The target was an M67 family metallopeptidase from a Chloroflexota bacterium.

Target sequence: MTLRVPAPVMDRMREHLEAGYPQEACGALIGSAEDAVYRVTDFRPMRNTITDRPRDRYALDPLEQLQVQKDAEARGLEIIGFAHSHPDHPPVPSRFDADHAWTFYSYVVAAVDKGRLREARAWRLNERQSFDEEPLVVLPPPPAGAGPGGD

Starting nanobody, numbered sequentially along the chain: QVQLQESGGGLVQPGGSLRLSCAASGRISRNFVMGWFRQAPGKGREFVASISWSGGTTDYTDSVKGRFTISRDNAKNTMYLQMNNLKPEDTATYYCARRLPFLPRDTPELYDHWGQGTQVTVSS

A model of the two together, with the target as the first chain:
């Protein structure tokens, strides 16, 4: 399994996850899922609804999640995963993350050390209710001067 | 947009069996849970059973455990509800719908793409 993320989408994800420091920030990965490859098209920032332990936990509002899925479907896409930050902790899922995960989705965990994203890793829940790491491939932007995006 | 259509309802005696089908007009994404609800006259929609589309994880309301079996055929985009040992209190209109897997099973407002319903009547 592999998660592919365009660099501009990674930048938007980084900005949101850094802005939430020192609390966990989260959002949805929007794209398409094939057998072995999840292709991210967009990142949708979402609110972390945890109020009692926001430095080491996150939770998403059910109605917001449903609306995000509907918005994605209107574009011919779907929620294929989620990203969240670990403020001042490694990019490794917690037991809380595993207890609240689902096998279809890819999970990006980002270490945000002192407000700066240091490292992000992608994970997938297996049938034993534990996470296996999968490759996170950041796709570079087009070369400078190519097409409409040239300088 | 995926549309859902139930079939297989009918009139049956107590102790009898029926098999309901919920056919989708297109591919059901593996990130969904498909569910059955029922609604008796003058009552709200009640959760009956659900199945995850990717892993086949099933869930049942207590009153149907051991009598009803939910299943799926991903290739046919069809979910089934095998109903055995039917009782008069199972009489209702049965609906299929979908939800995201991490949403509460028994909150109809969080399901979408509802079918039109199929009537099940259990009467002697």
């Amino acid at each position: 399994m592999t998660l592919r993320v365009p660099a501009p989408v990674m930048d938007r994800m980084r900005e949101h996850l850094e802005a939430g420091y020192p609390q966990e920030a989260c959002g949805a990965l929007i794209g398409s899922a094939e057998d072995a490859v999840y292709r991210v098209t967009d990142f949708r920032p979402m609110r972390n609804t945890i109020t009692d332990r926001p430095r080491d936990r996150y939770a998403l509002d059910p109605l917001e999640q449903l609306q995000v899925q509907k918005d994605a479907e209107a574009r011919g896409l779907e929620i294929i995963g989620f990203a969240h930050s670990h403020p001042d902790h490694p990019p490794v899922p917690s037991r809380f993350d595993a207890d609240h995960a689902w096998t279809f989705y890819s999970y990006v965990v980002a270490a945000v050390d002192k407000g700066r994203l240091r490292e992000a890793r992608a994970w997938r829940l297996n049938e034993r209710q534990s996470f296996d790491e999968e490759p996170l491939v950041v796709l570079p932007p087009p070369p400078a001067g190519a097409g409409p995006g040239g300088d | 947009q995926v549309q859902l259509q139930e079939s297989g309802g009918g009139l049956v005696q107590p102790g009898g069996s029926l098999r309901l089908s919920c056919a989708a007009s297109g591919r059901i994404s593996r990130n969904f849970v498909m569910g059955w609800f029922r609604q008796a006259p003058g009552k709200g929609r009640e959760f009956v059973a659900s199945i995850s589309w990717s892993g086949g994880t099933t869930d049942y309301t207590d009153s149907v455990k051991g009598r009803f079996t939910i299943s799926r055929d991903n290739a046919k985009n069809t979910m089934y509800l095998q109903m055995n040992n039917l009782k008069p209190e199972d009489t209702a209109t049965y609906y299929c719908a979908r939800r995201l897997p991490f949403l509460p099973r028994d909150t109809p407002e969080l399901y979408d793409h509802w079918g039109q319903g199929t009537q099940v009547t259990v009467s002697s």

All structures and binding outcomes were computed, and none was measured.

F102Y+L110D was predicted to leave the nanobody a far weaker binder than the starting design. Binder Phe102 had packed against target Gln65, Phe82 and Tyr105, and binder Leu110 against target Pro62 and Leu63. The variant gave no reliable model of the complex. A hydroxyl or a carboxylate may have been costly to bury at these largely nonpolar sites, but the two effects could not be separated.

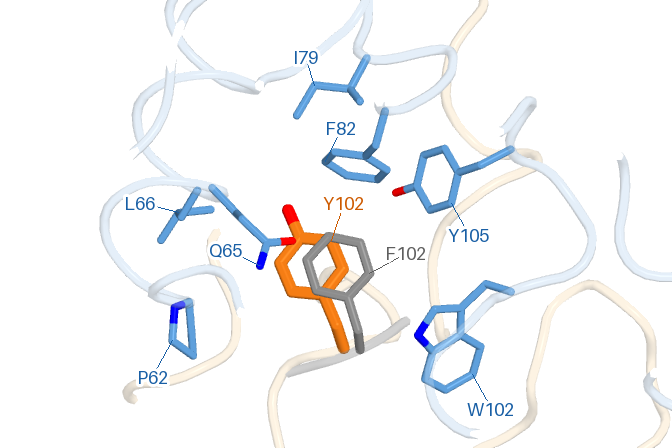
F102Y near target Gln65, Phe82 and Tyr105, with the old side chain in gray, the new one in orange and target residues in blue. These views use one predicted model apiece and draw its polar contacts as dashes; a bond that most other predictions lack is treated as absent in the text.

M34L+D112Y improved predicted binding and became the best design so far. In CDR3, binder Asp112 had sat near the like charge of target Glu73. Tyr112 instead hydrogen-bonded to that glutamate and packed against it and target Leu66 and Lys70, plausibly replacing repulsion with a favorable fit along the helix. Binder Arg30 gained a hydrogen bond to target Tyr38, and binder Asn31 exchanged packing on target Tyr105 for a hydrogen bond. Binder position 34 made no stable contact with either side chain, although an indirect contribution remained possible.

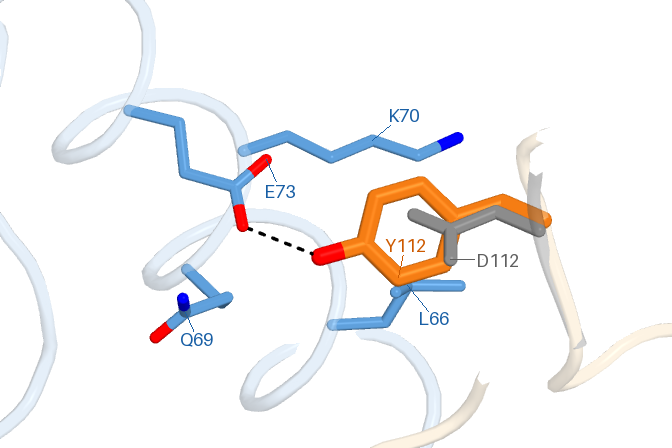
D112Y beside target Leu66, Lys70 and Glu73.

Adding R27S+R30K was expected to make binding about the same, and the pair was not kept. Binder Arg27 had only grazed target Glu78, while binder Arg30 had hydrogen-bonded to target Tyr38 and packed on Phe104. Neither replacement held a contact, and binder Pro101 lost its packing on target Tyr105. These CDR1 arginines therefore appeared to contribute little in this background.

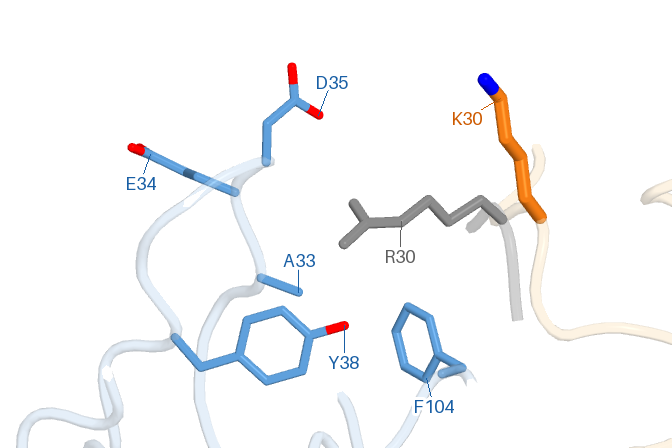
R30K near target Asp35, Tyr38 and Phe104.

The L100P+P101G+L110I variant was predicted to associate far less readily than the best design so far. Binder Pro100 kept the leucine's contact with target Gln69 and added Leu66, and binder Gly101 replaced packing on target Tyr105 with a backbone hydrogen bond to Trp102. Binder Ile110 only brushed target Leu63 and Leu66, whereas the leucine had rested on Pro62 and Leu63. Looser packing there, or a loop reshaped by moving its proline, could have outweighed the new contacts.

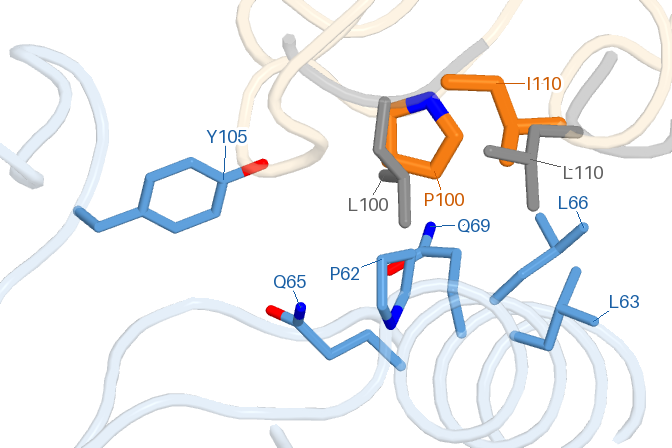
L100P and L110I with target Pro62, Leu63, Leu66 and Gln69.

F32D+F102L+T107I, compared with the best design so far, was predicted to enhance affinity, and all three substitutions were carried forward. Binder Leu102 packed on target Ala101 and Trp102, giving up the phenylalanine's contacts with Gln65, Phe82 and Tyr105. Binder Leu100 gained packing on target Gln65 and binder Asn31 on target Tyr105, while binder Arg30 lost its bond to target Tyr38. The smaller residue at 102 may have let its neighbors settle closer. The other substitutions offered no evident benefit: binder Asp32 traded packing on target Gln69 for a position near the like-charged Glu73, and binder position 107 remained without stable contacts.

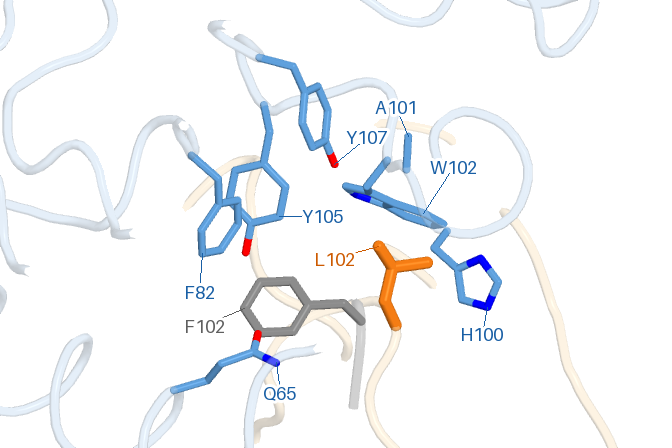
F102L among target Phe82, Ala101, Trp102 and Tyr105.

With V33I in place, predicted binding rose, giving a new best design so far. Binder Val33 had no stable contact in the preceding design, whereas isoleucine, one carbon larger, packed on target Trp102. Binder Asn31 also gained a hydrogen bond to that tryptophan. Closer engagement of the indole apparently outweighed the loss of binder Arg30's bond to the target Ala33 backbone and binder Pro104's packing on target Pro62.

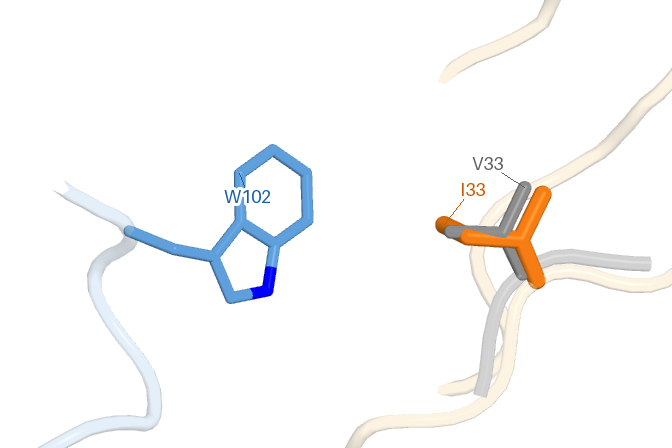
V33I next to target Trp102.

L100V left the nanobody a far weaker binder in the prediction. Binder Leu100 had spanned target Gln65 and Gln69, but the shorter valine reached only Gln69. Binder Pro101 and Leu103 picked up contacts with Gln65, and binder Leu102 with target Tyr105, evidently without compensating.

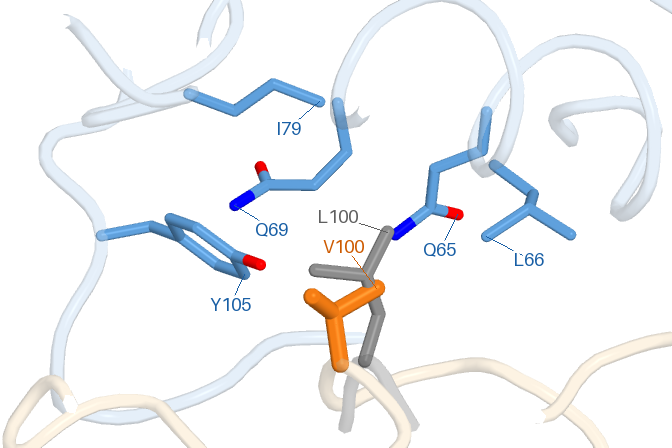
L100V facing target Gln65 and Gln69.

L100E+L102F greatly weakened predicted binding. No dependable pose remained to compare with the packing of binder Leu100 on target Gln65 and Gln69 and of binder Leu102 on target Ala101 and Trp102. Either burial of a charge or the added aromatic bulk could have been responsible.

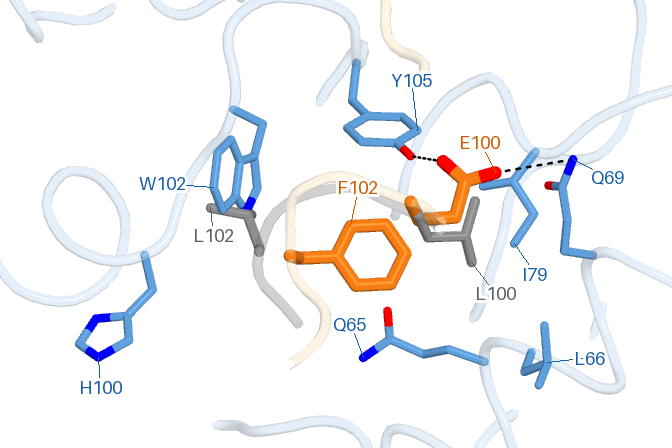
L100E and L102F near target Gln65, Gln69, Trp102 and Tyr105.

Adding L102I was expected to make binding much weaker. The isoleucine kept target Trp102 but exchanged Ala101 for Tyr105. Packing was also lost between binder Asn31 and target Tyr105, binder Ile33 and target Trp102, and binder Leu100 and target Gln65. Because leucine and isoleucine are isomers, the result pointed to shape, with branching nearer the backbone possibly displacing neighboring residues.

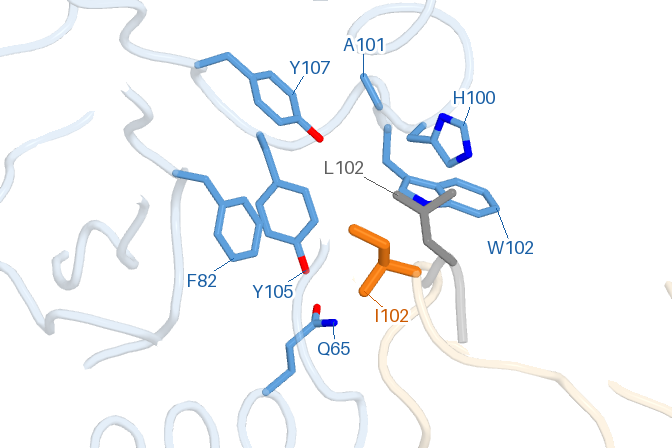
L102I with target Ala101, Trp102 and Tyr105.

The N31T+L110Q+H113Y variant was predicted to associate much less readily, and it could not be placed on the target with confidence. Binder Asn31 had hydrogen-bonded to target Trp102 and Tyr105 and packed on Phe104 and Tyr105, an arrangement threonine might not reproduce. Glutamine introduced polarity where binder Leu110 had covered target Pro62 and Leu63, while binder His113 had made only glancing contact with target Glu73. No single substitution could be blamed.

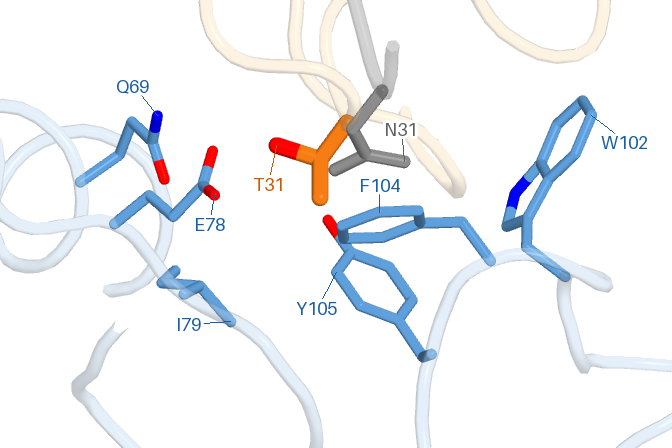
N31T beside target Trp102, Phe104 and Tyr105.

L100Y, relative to the best design so far, was predicted to reduce affinity sharply. Like valine, tyrosine kept target Gln69 and lost Gln65, and binder Ile33 no longer packed on target Trp102. A larger side chain thus seemed no better able to reproduce the leucine's fit.

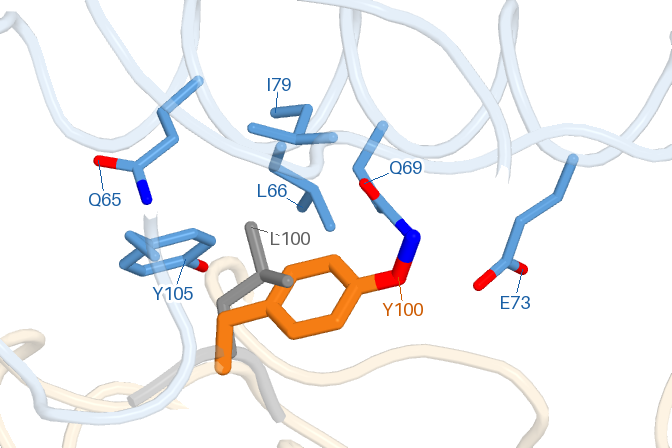
L100Y near target Gln65, Leu66 and Gln69.

With I33H+L110I in place, modelled binding fell steeply. Binder His33 still packed on target Trp102, and binder Ile110 still packed on target Pro62 and Leu63. Binder Asn31 lost its hydrogen bond to target Trp102, but the contacts otherwise did little to explain so large a decline.

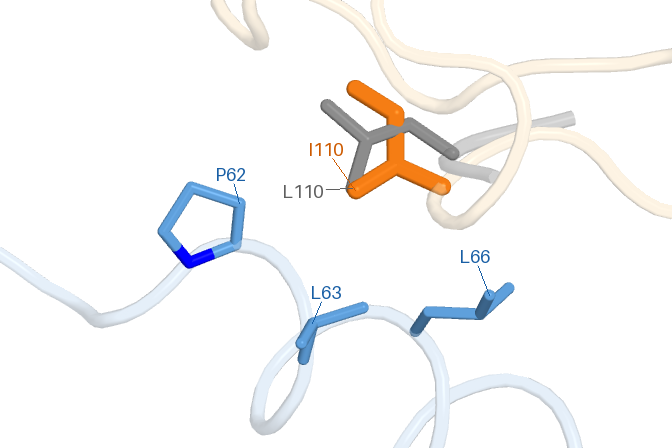
L110I against target Pro62, Leu63 and Leu66.

L100A was predicted to leave the nanobody a much poorer binder. Alanine only skimmed target Gln65 and Tyr105 and no longer reached Gln69. Binder Asn31 lost its bond to target Trp102 and its packing on Tyr105, although binder Leu102 gained contact with target His100. Together with the valine and tyrosine variants, this suggested that the site needed a side chain shaped to lie against both glutamines.

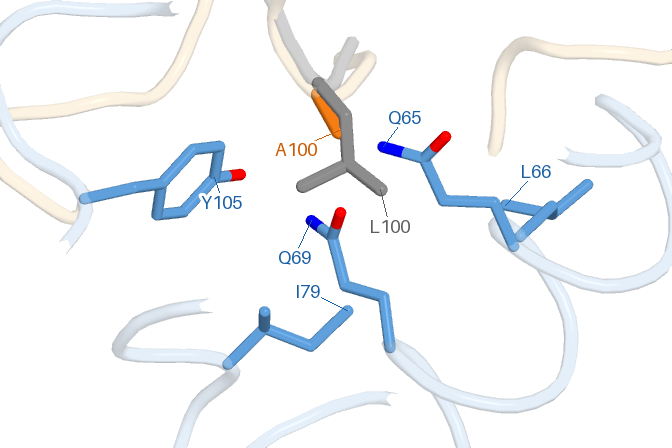
L100A opposite target Gln65, Gln69 and Tyr105.

I33F+Y112G substantially weakened computed binding. Binder Phe33 retained packing on target Trp102. Binder Gly112, lacking a side chain, made only marginal contact with target Leu66 and Lys70 and lost the tyrosine's packing and hydrogen bond at Glu73. This was the more visible defect, although a cost from Phe33 was not excluded.

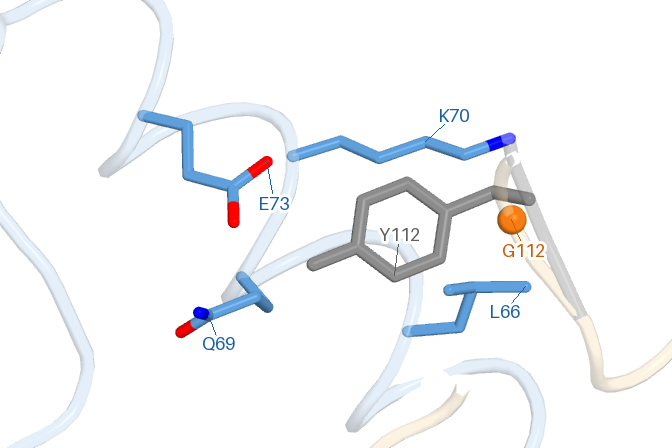
Y112G beside target Leu66, Lys70 and Glu73.

Adding I33V+L102F+Y112D, which restored three starting residues, was expected to make binding far weaker. Binder Val33 lost contact with target Trp102, and binder Phe102 returned to target Gln65, Phe82 and Tyr105 at the expense of Ala101. Binder Asp112 still packed on target Leu66 but again lay near the negative charge of Glu73. Binder Asn31 lost its bond to target Trp102 and binder Leu100 its packing on target Gln65, so several losses probably combined.

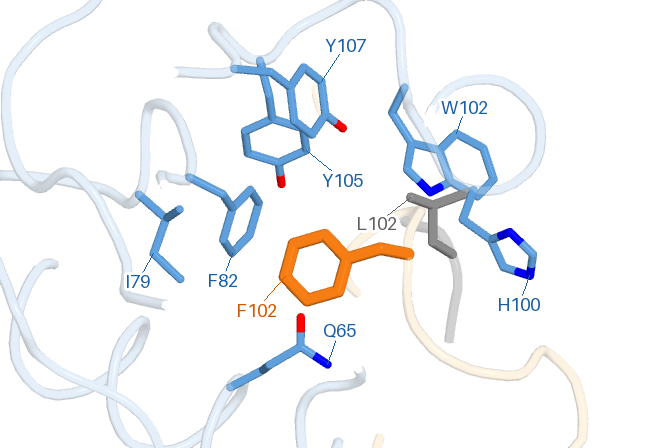
L102F among target Gln65, Phe82, Trp102 and Tyr105.

The S29N+P101I+Y112K variant was predicted to associate far less readily and yielded no credible complex. It replaced binder Ser29, which had hydrogen-bonded to target Glu78, binder Pro101, which had packed on target Trp102 and Tyr105, and binder Tyr112. Lysine might in principle have paired with target Glu73, but it would also have lain near target Lys70, and its individual effect remained unknown.

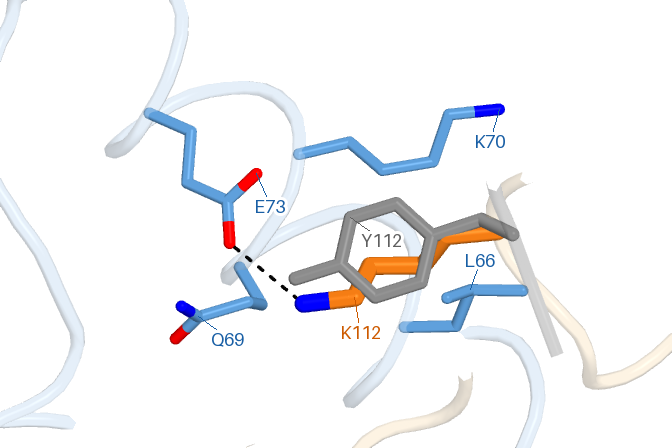
Y112K near target Leu66, Lys70 and Glu73.

L102W, compared with the best design so far, was predicted to reduce affinity greatly. The new indole packed on target Trp102 but not Ala101. Binder Asn31 and Pro101 lost packing on target Tyr105, and binder Ile33 on target Trp102, although binder Arg30 regained its bond to target Tyr38. The bulky ring may have held neighboring residues away from the target.

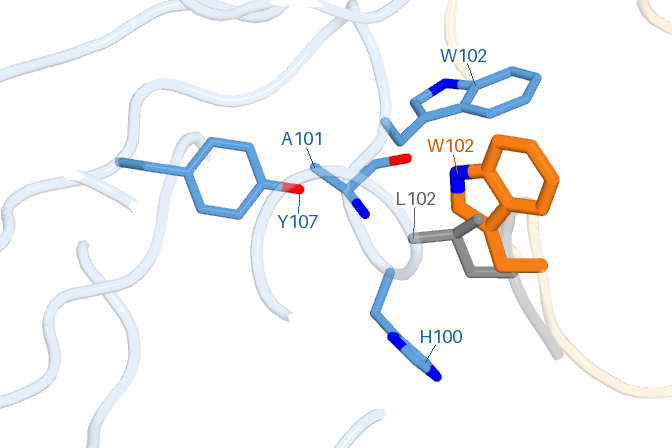
L102W with target His100, Ala101 and Trp102.

With L102F alone in place, predicted binding fell markedly. Phenylalanine packed on target Gln65, Phe82, Trp102 and Tyr105, a broader footprint than leucine's, but lost Ala101. Binder Asn31 lost its hydrogen bond and binder Ile33 its packing at target Trp102, and binder Leu100 lost target Gln65. This isolated reversion supported a role for Leu102 in the earlier gain and suggested that one residue's extra contacts could come at its neighbors' expense.

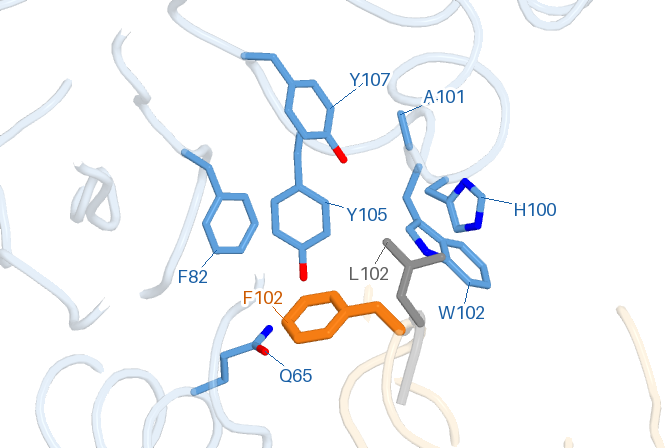
L102F near target Gln65, Phe82, Ala101, Trp102 and Tyr105.

The best design overall carried F32D+V33I+M34L+F102L+T107I+D112Y. It had a confidently modelled interface and was predicted to bind far better than the starting nanobody.

Final sequence: QVQLQESGGGLVQPGGSLRLSCAASGRISRNDILGWFRQAPGKGREFVASISWSGGTTDYTDSVKGRFTISRDNAKNTMYLQMNNLKPEDTATYYCARRLPLLPRDIPELYYHWGQGTQVTVSS

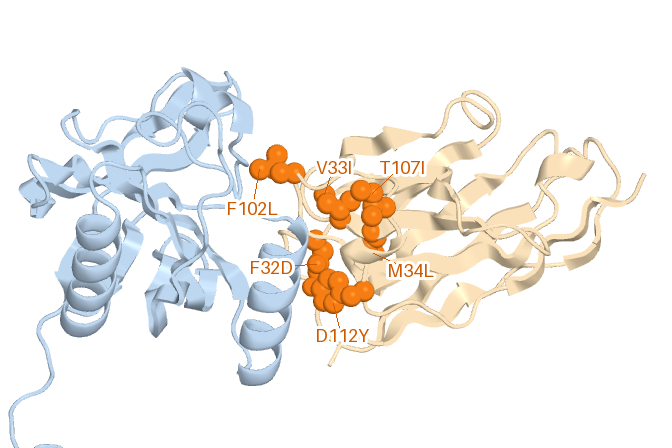
The whole final complex, with the target in pale blue, the binder in pale orange and side chains that differ from the start as orange spheres.

The predictions favored a binder that engaged both the target's aromatic loop (Trp102, Phe104 and Tyr105) and its helix from Pro62 to Glu73. At the loop, they favored binder Ile33 over valine and binder Leu102 over isoleucine, phenylalanine or tryptophan, alongside the hydrogen-bonding amide of Asn31 and the ring of Pro101. Along the helix, they favored binder Leu100 across target Gln65 and Gln69, nonpolar leucines at binder 103 and 110 near target Pro62, and a tyrosine at binder 112 that both packed and hydrogen-bonded at target Glu73. Salt bridges from binder Arg98 to target Glu73 and binder Arg27 to target Glu78, and a hydrogen bond from binder Ser29 to Glu78, completed the interface, although Arg27 and Arg30 had appeared replaceable in an earlier background.

The predictions most clearly disfavored changes of size or branching at binder positions 100 and 102. Variants with aspartate, glycine or lysine at 112, or any tested replacement of Asn31, Pro101 or Leu110, also fared poorly, but these substitutions were only examined in combination with others.